Side-chain replacements in a minibinder against a Streptomyces DsbA family protein

A glycine sits in a short loop between helices of the target, a DsbA family protein from Streptomyces, leaving a spot with no side chain in a largely acidic surface. A helical minibinder of 77 residues is modelled across it. Nothing here comes from a binding experiment: every structure and every outcome is a prediction.

Target sequence: MSDTDTTAPVVLDVWCELQCTDCRTALDDLRALRARFGERLEIRLRHFPLEKHKHSYAAAQAAEEAAEQGQGWPYAEAVLARAEELEKRGEPLLTEVAAGLGLDAEEIDTALIDGRHMLVVDADQAEGKAIGVTGTPTYVIGGERLDGGKSQEGLRERVEEIAERLLAG

Starting binder sequence: GREEAVRALTAEANELIELLRRVKEKERASGGAERFKIAAKAVQYEIAAVKGAYRAIMPKKEHRRLMKRFKPKLDEI

Predicted structure:
Amino acid sequence: MSDTDTTAPVVLDVWCELQCTDCRTALDDLRALRARFGERLEIRLRHFPLEKHKHSYAAAQAAEEAAEQGQGWPYAEAVLARAEELEKRGEPLLTEVAAGLGLDAEEIDTALIDGRHMLVVDADQAEGKAIGVTGTPTYVIGGERLDGGKSQEGLRERVEEIAERLLAG
Amino acid sequence: GREEAVRALTAEANELIELLRRVKEKERASGGAERFKIAAKAVQYEIAAVKGAYRAIMPKKEHRRLMKRFKPKLDEI
Repeated sequence: MSDTDTTAPVVLDVWCELQCTDCRTALDDLRALRARFGERLEIRLRHFPLEKHKHSYAAAQAAEEAAEQGQGWPYAEAVLARAEELEKRGEPLLTEVAAGLGLDAEEIDTALIDGRHMLVVDADQAEGKAIGVTGTPTYVIGGERLDGGKSQEGLRERVEEIAERLLAG
Repeated sequence: GREEAVRALTAEANELIELLRRVKEKERASGGAERFKIAAKAVQYEIAAVKGAYRAIMPKKEHRRLMKRFKPKLDEI
């Protein structure tokens, strides 16, 4: 029997950039959401690099390459955990994180040079701006935009509430 | 063959890098005017497309070495 007709997961889009300490703070909530909903909730990293954070664009591209290698969120979380190092060290940190996760770090470095992920990163940013994202993290689920840049209190609970409603039908 | 394709892609890449340099000079001279930022991004996408074509026609290690040779030219811009 085919498993093909399961209900599609509820999507939580998280606009984020990898030098953002508020995004780092949000990781606890994202882990709790994954634990509660499992595969019924798809948490997508949506890139929103900020010009004031000079390495956020490169970090977004590196995270896309890590995702292509099967470890997008683990990579993004590892970079966020070391955001202050990223600020000081730049691209060497990005390849070091990749190596620490067992990824092909040379391909991460190559992707930063050849620009293969620029379009995906720019498309995420453009979509974010179009729907009113002005800071990170910003959550979108069920058509509702939730701004985590001011306060993250209550946001996980609101996401849970919306996800439960959508999953119930 | 492949050698001929690499020569053609390299010529195209060099032309695009020179164009990017000129657009970036105009962007700086304008104090960061948006139209030049947009133009620069468009040229960067074309350079990336050429680099993607290299990746499709050569072994991964050769592609990595070639990209490292482009990096200084791009960093100058």

The glycine is the target's G115. Before it runs an acidic stretch that includes D104, E106, E107, D109 and D114, interspersed with T110 and I113. After it come R116, M118, L119 and D122. The binder's second helix lies over the glycine and the residues around and beyond it, while its third helix follows the acidic stretch. Each variant makes a replacement in the binder and is compared with the incumbent, the best design up to that point.

M67H, in the third helix, is predicted to bind much more weakly than the starting design. The methionine lies against the target's T110, I113 and D114, whereas the histidine variant finds no reliable docked position. A flexible, nonpolar chain can mould itself to these neighbours in a way that a rigid ring probably cannot. M67 stays.

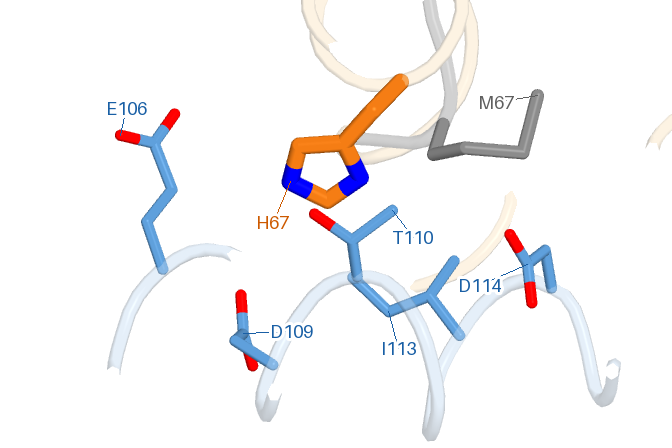
M67H beside target residues T110, I113 and D114, with the old side chain in gray, the new one in orange and the target's residues in blue. These views use one predicted model apiece and draw its polar contacts as dashes; some don't hold up in repeat predictions, and the text doesn't count them.

With R55D, in the second helix, predicted binding is far weaker. The arginine rests against the target's R116, so an acid might seem a way to turn repulsion into attraction. Yet the aspartate variant cannot be placed with any certainty. The target's D114 is also nearby, and a short acidic side chain may feel its repulsion more than the pull of R116. The arginine is kept.

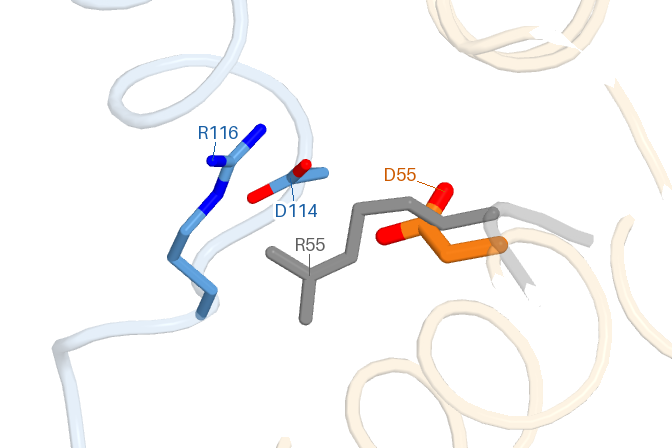
R55D near target residues D114 and R116, with the variant laid onto the earlier design's pose.

K60E is also predicted to bind much more weakly. In the incumbent, this third-helix lysine touches the target's E107, close to D104. With glutamate there, no dependable complex emerges, plausibly because a carboxylate now faces other carboxylates. The replacement is dropped.

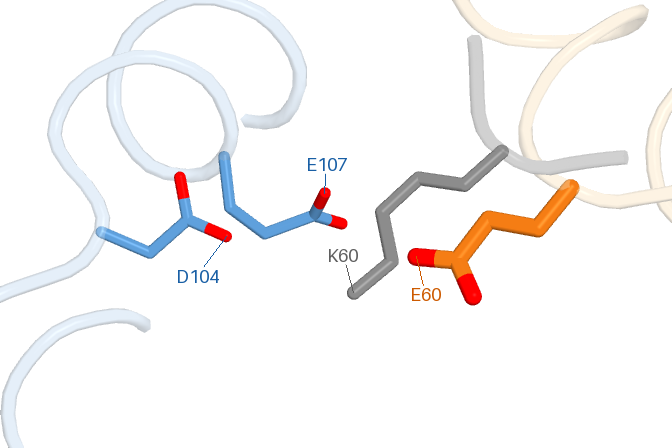
K60E with target residues D104 and E107.

H63Y, one turn further along the third helix, is predicted to bind more tightly. The histidine contacts only the target's D114. Tyrosine keeps that contact, adds a hydrogen bond to D114 and extends to T110; elsewhere, the binder's K68 gains a salt bridge to the target's E106. The longer aromatic side chain seems to suit a place that offers both surface to cover and an acceptor for its hydroxyl. This variant becomes the incumbent.

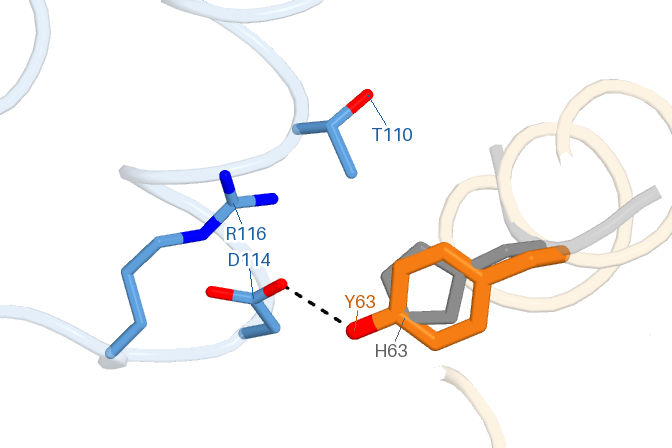
H63Y among target residues T110, D114 and R116.

K60T leaves predicted binding about the same. In the new incumbent the lysine forms a salt bridge with the target's D104, while threonine makes no lasting contact across the interface. That bridge appears dispensable, which suggests that glutamate suffered here from adding a negative charge more than from removing a positive one. With nothing gained, K60 remains.

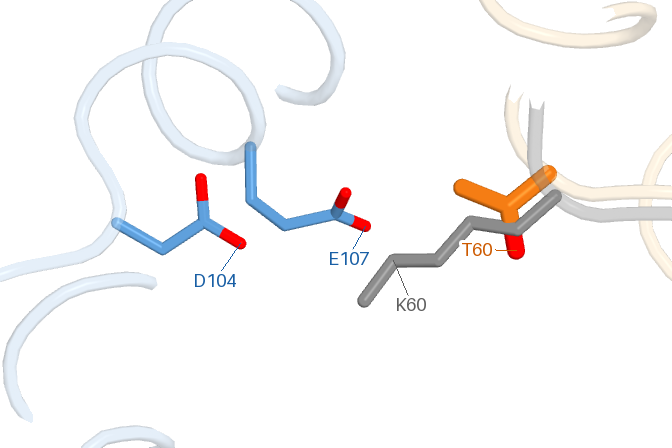
K60T near target residues D104 and E107.

For Y45K, in the second helix, the prediction is much weaker binding. The tyrosine covers the target's M118 and L119 and hydrogen-bonds to D122. Lysine could in principle pair with that aspartate, but the variant has no trustworthy binding mode. A charged tip is apparently a poor substitute for a ring against these nonpolar residues, and the tyrosine is retained.

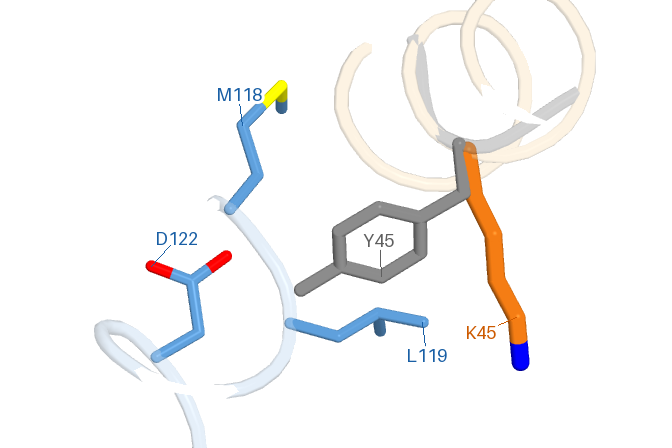
Y45K laid onto the earlier design's pose, with target residues M118, L119 and D122.

Next door, Q44L is predicted to bind about as tightly as the incumbent. Glutamine leans on the target's M118, and leucine only grazes it, so the greasier side chain makes no better contact. On the third helix, the binder's R64 gives up its salt bridges for contacts with D109 and the backbone of E106, while K60 pairs with E107. Q44 is left in place.

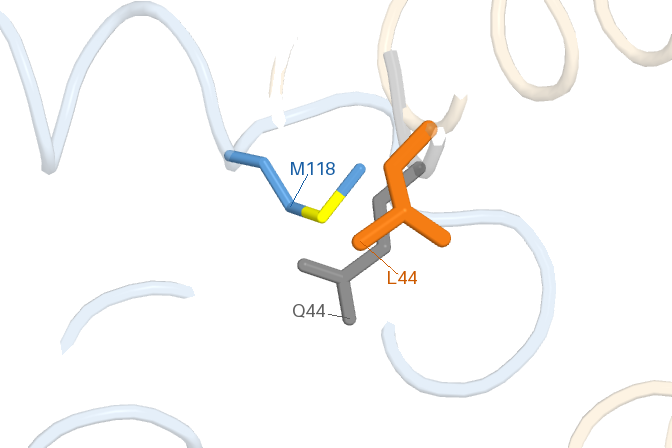
Q44L next to target residue M118.

The R64D variant is predicted to bind far more weakly. From the third helix, the arginine forms salt bridges with the target's D104, E106 and E107 and also lies against T110. With aspartate, the model no longer settles on a convincing complex. The replacement puts a negative charge into a dense cluster of acids, so repulsion is the likely cause. It is not carried forward.

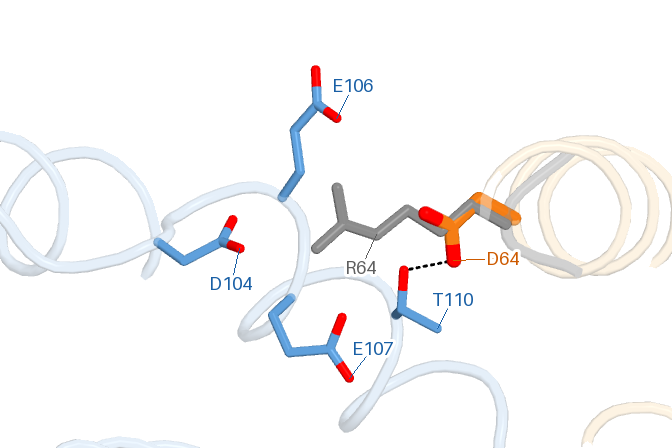
R64D facing target residues D104, E106, E107 and T110.

Much weaker binding is likewise predicted for Y45E. The tyrosine's contacts with the target's M118, L119 and D122 give way to an uncertain docking. Glutamate may be repelled by D122, but lysine fares badly here too, so the more general explanation is loss of the aromatic ring and its hydroxyl. Y45 stays.

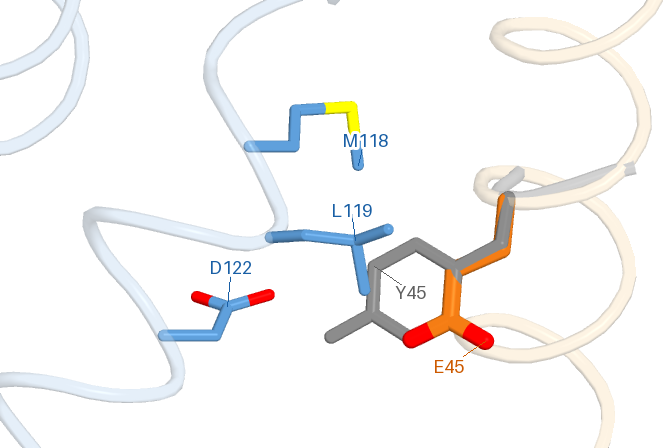
Y45E by target residues M118, L119 and D122, shown on the earlier design's pose.

R55Y makes no appreciable difference to predicted binding. The arginine's contact with the target's R116 disappears, along with the closeness of like charges, and tyrosine finds no consistent partner. Since a neutral residue can stand in here, the aspartate result probably reflects a dislike of that short acid more than a need for arginine. The incumbent is unchanged.

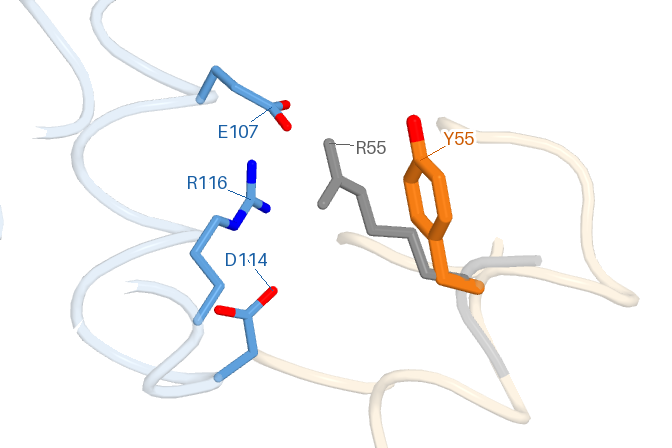
R55Y near target residues E107, D114 and R116.

A48V, in the second helix, is predicted to bind more tightly. In the incumbent, alanine only brushes the target's D114 and G115, whereas valine sits firmly against G115. Glycine leaves its backbone exposed, and the extra methyl groups plausibly fill the space above it. Meanwhile the binder's R64 shifts from D104 and E107 toward D109, T110 and the backbone of E106, and M67 loses touch with T110. V48 joins Y63 in the new incumbent.

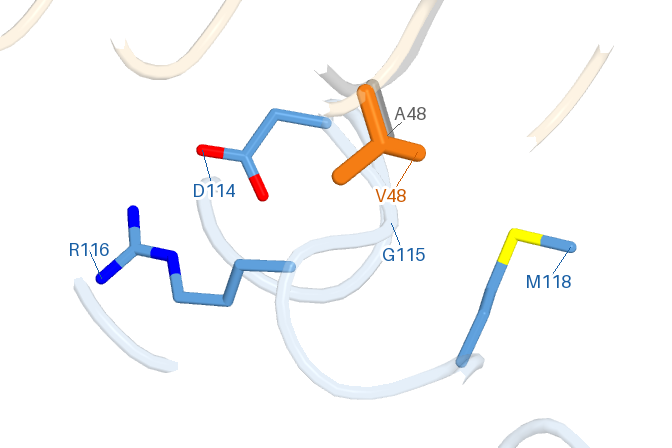
A48V with target residues D114, G115, R116 and M118.

For K51F, a turn further along the same helix, the prediction is tighter binding. Lysine lies against the target's D114 without forming a salt bridge, and phenylalanine contacts the same residue. The contacts alone do not explain the gain, though a ring may cover this surface better and avoids partly burying a charge. The binder's K41 also regains a hydrogen bond to the target's Y57, and R64 swings back to D104 and E107 as K60 lets go of D104. F51 is carried forward with V48 and Y63.

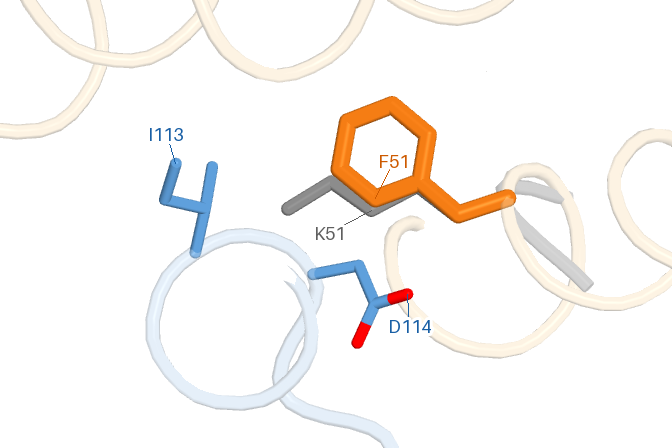
K51F beside target residues I113 and D114.

With E25R, in the first helix, predicted binding is essentially unchanged. Neither glutamate nor arginine engages the target from this position. Making the binder more positive evidently does little this far from the acidic surface, and E25 is kept.

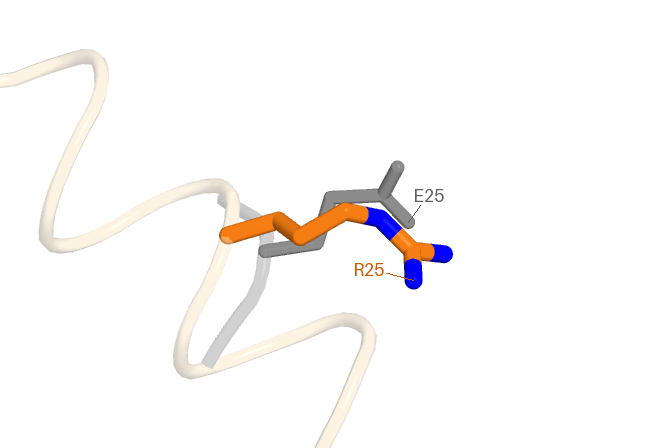
E25R, with no target residue close enough to be drawn.

R64Q is predicted to bind about as well as the incumbent. Glutamine gives up the arginine's salt bridges to the target's D104, E106 and E107, but still lies against E106 and T110 and hydrogen-bonds to E107. The binder's K60 takes over the pairing with D104. A neutral hydrogen-bond donor thus seems sufficient, in keeping with repulsion as the trouble with aspartate. R64 remains.

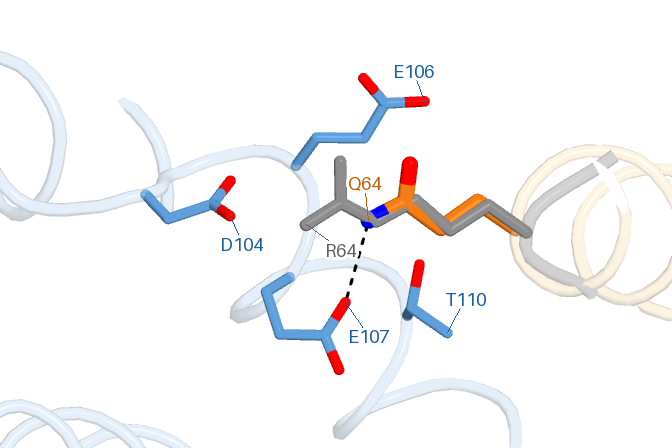
R64Q among target residues D104, E106, E107 and T110.

Predicted binding also holds level with K41R, in the second helix. Both side chains form a salt bridge with the target's D122. Lysine additionally hydrogen-bonds to Y57, while arginine contacts M118. The exchange looks even, and the lysine stays.

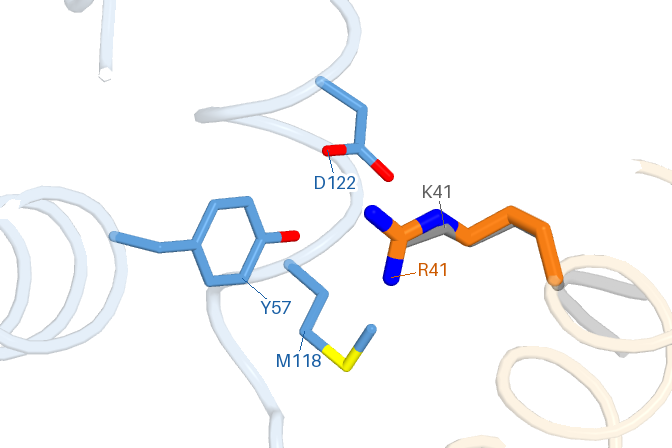
K41R with target residues Y57, M118 and D122.

M67F is predicted to bind much more weakly. Phenylalanine keeps the methionine's contacts with the target's I113 and D114 but misses T110. Other binder residues are disturbed too: Y63 no longer rests against D114, R64 leaves T110, and K71 loses its salt bridge to E91. New contacts from K41 and K60 do not make up for this. Since a polar ring and a nonpolar ring both fare badly here, shape and flexibility probably matter more than hydrophobicity alone. M67 is retained.

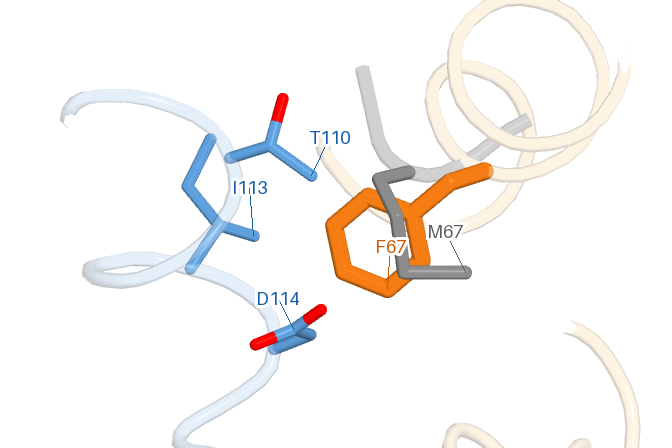
M67F against target residues T110, I113 and D114.

At the neighbouring position, K68L is predicted to bind neither more tightly nor more weakly. The lysine's salt bridge to the target's E106 is exchanged for glancing leucine contacts with D109 and I113. The binder's R64 moves toward D109 and the backbone of E106, and K60 pairs with D104. These charged contacts seem to rearrange at little cost. The incumbent keeps K68.

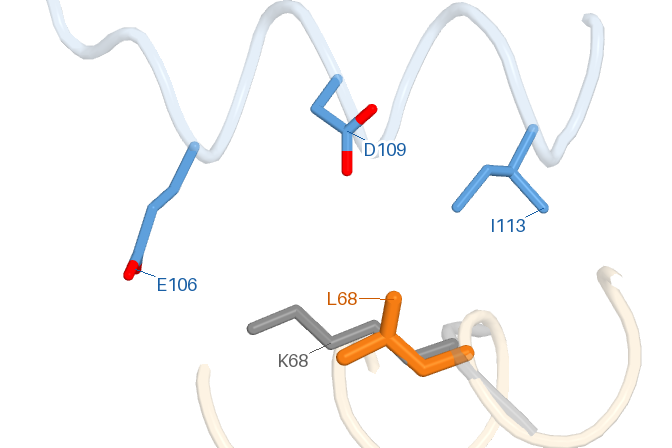
K68L near target residues E106, D109 and I113.

F51R is predicted to bind far more weakly. Arginine touches the target's D114, as phenylalanine does, and even adds a hydrogen bond to the backbone of I113, so the contacts do not account for the loss. Like the original lysine, however, it forms no salt bridge with D114. Both basic residues trail phenylalanine, suggesting that this position favors a nonpolar ring despite the adjacent acid. F51 stays.

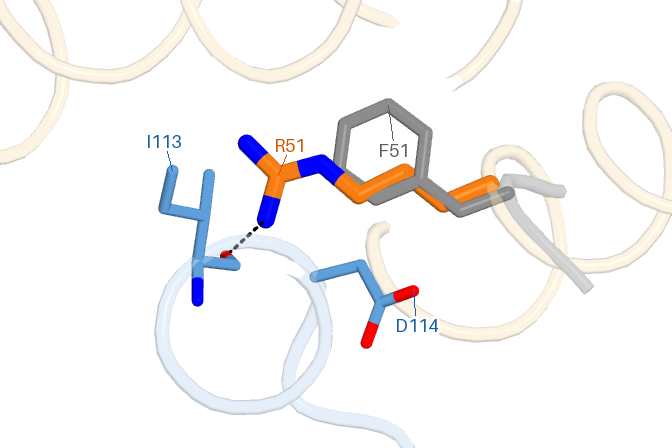
F51R beside target residues I113 and D114.

The best design overall is A48V/K51F/H63Y. It is predicted to bind much more tightly than the starting design, and its interface is modelled with confidence.

Final binder sequence: GREEAVRALTAEANELIELLRRVKEKERASGGAERFKIAAKAVQYEIVAVFGAYRAIMPKKEYRRLMKRFKPKLDEI

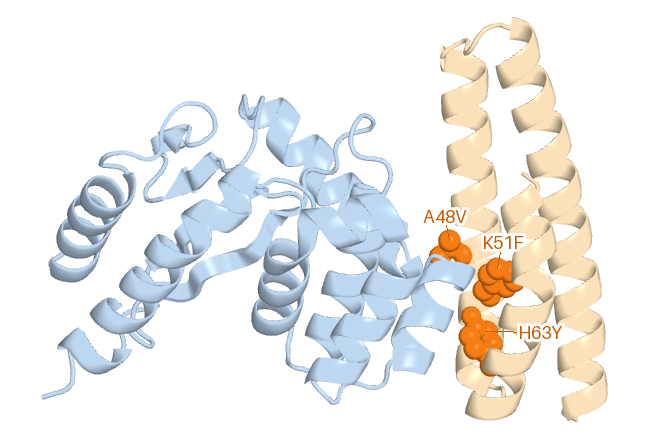
The whole final complex, with the target in pale blue, the binder in pale orange and the side chains that differ from the start as orange spheres.

The predictions favor a binder that covers the target's T110, I113, D114 and G115 with well-fitted, uncharged side chains. That means valine at binder position 48 over the glycine, phenylalanine at 51 against D114, tyrosine at 63 to reach T110 and hydrogen-bond to D114, and a flexible methionine at 67 across T110, I113 and D114. Beyond the glycine, they favor tyrosine at 45, where its ring meets the target's nonpolar surface around L119 and its hydroxyl can reach D122.

The surrounding positions are more permissive in the models. Lysine or arginine at binder position 41 pairs with the target's D122, and leucine serves as well as glutamine at 44. Basic residues at 55, 60, 64 and 68 suit the acidic surface, yet each can individually give way to the neutral residue tried there with little predicted change. What the predictions disfavor is an acid at 55, 60 or 64, a charged residue in place of the ring at 45 or 51, and a rigid ring in place of the methionine at 67.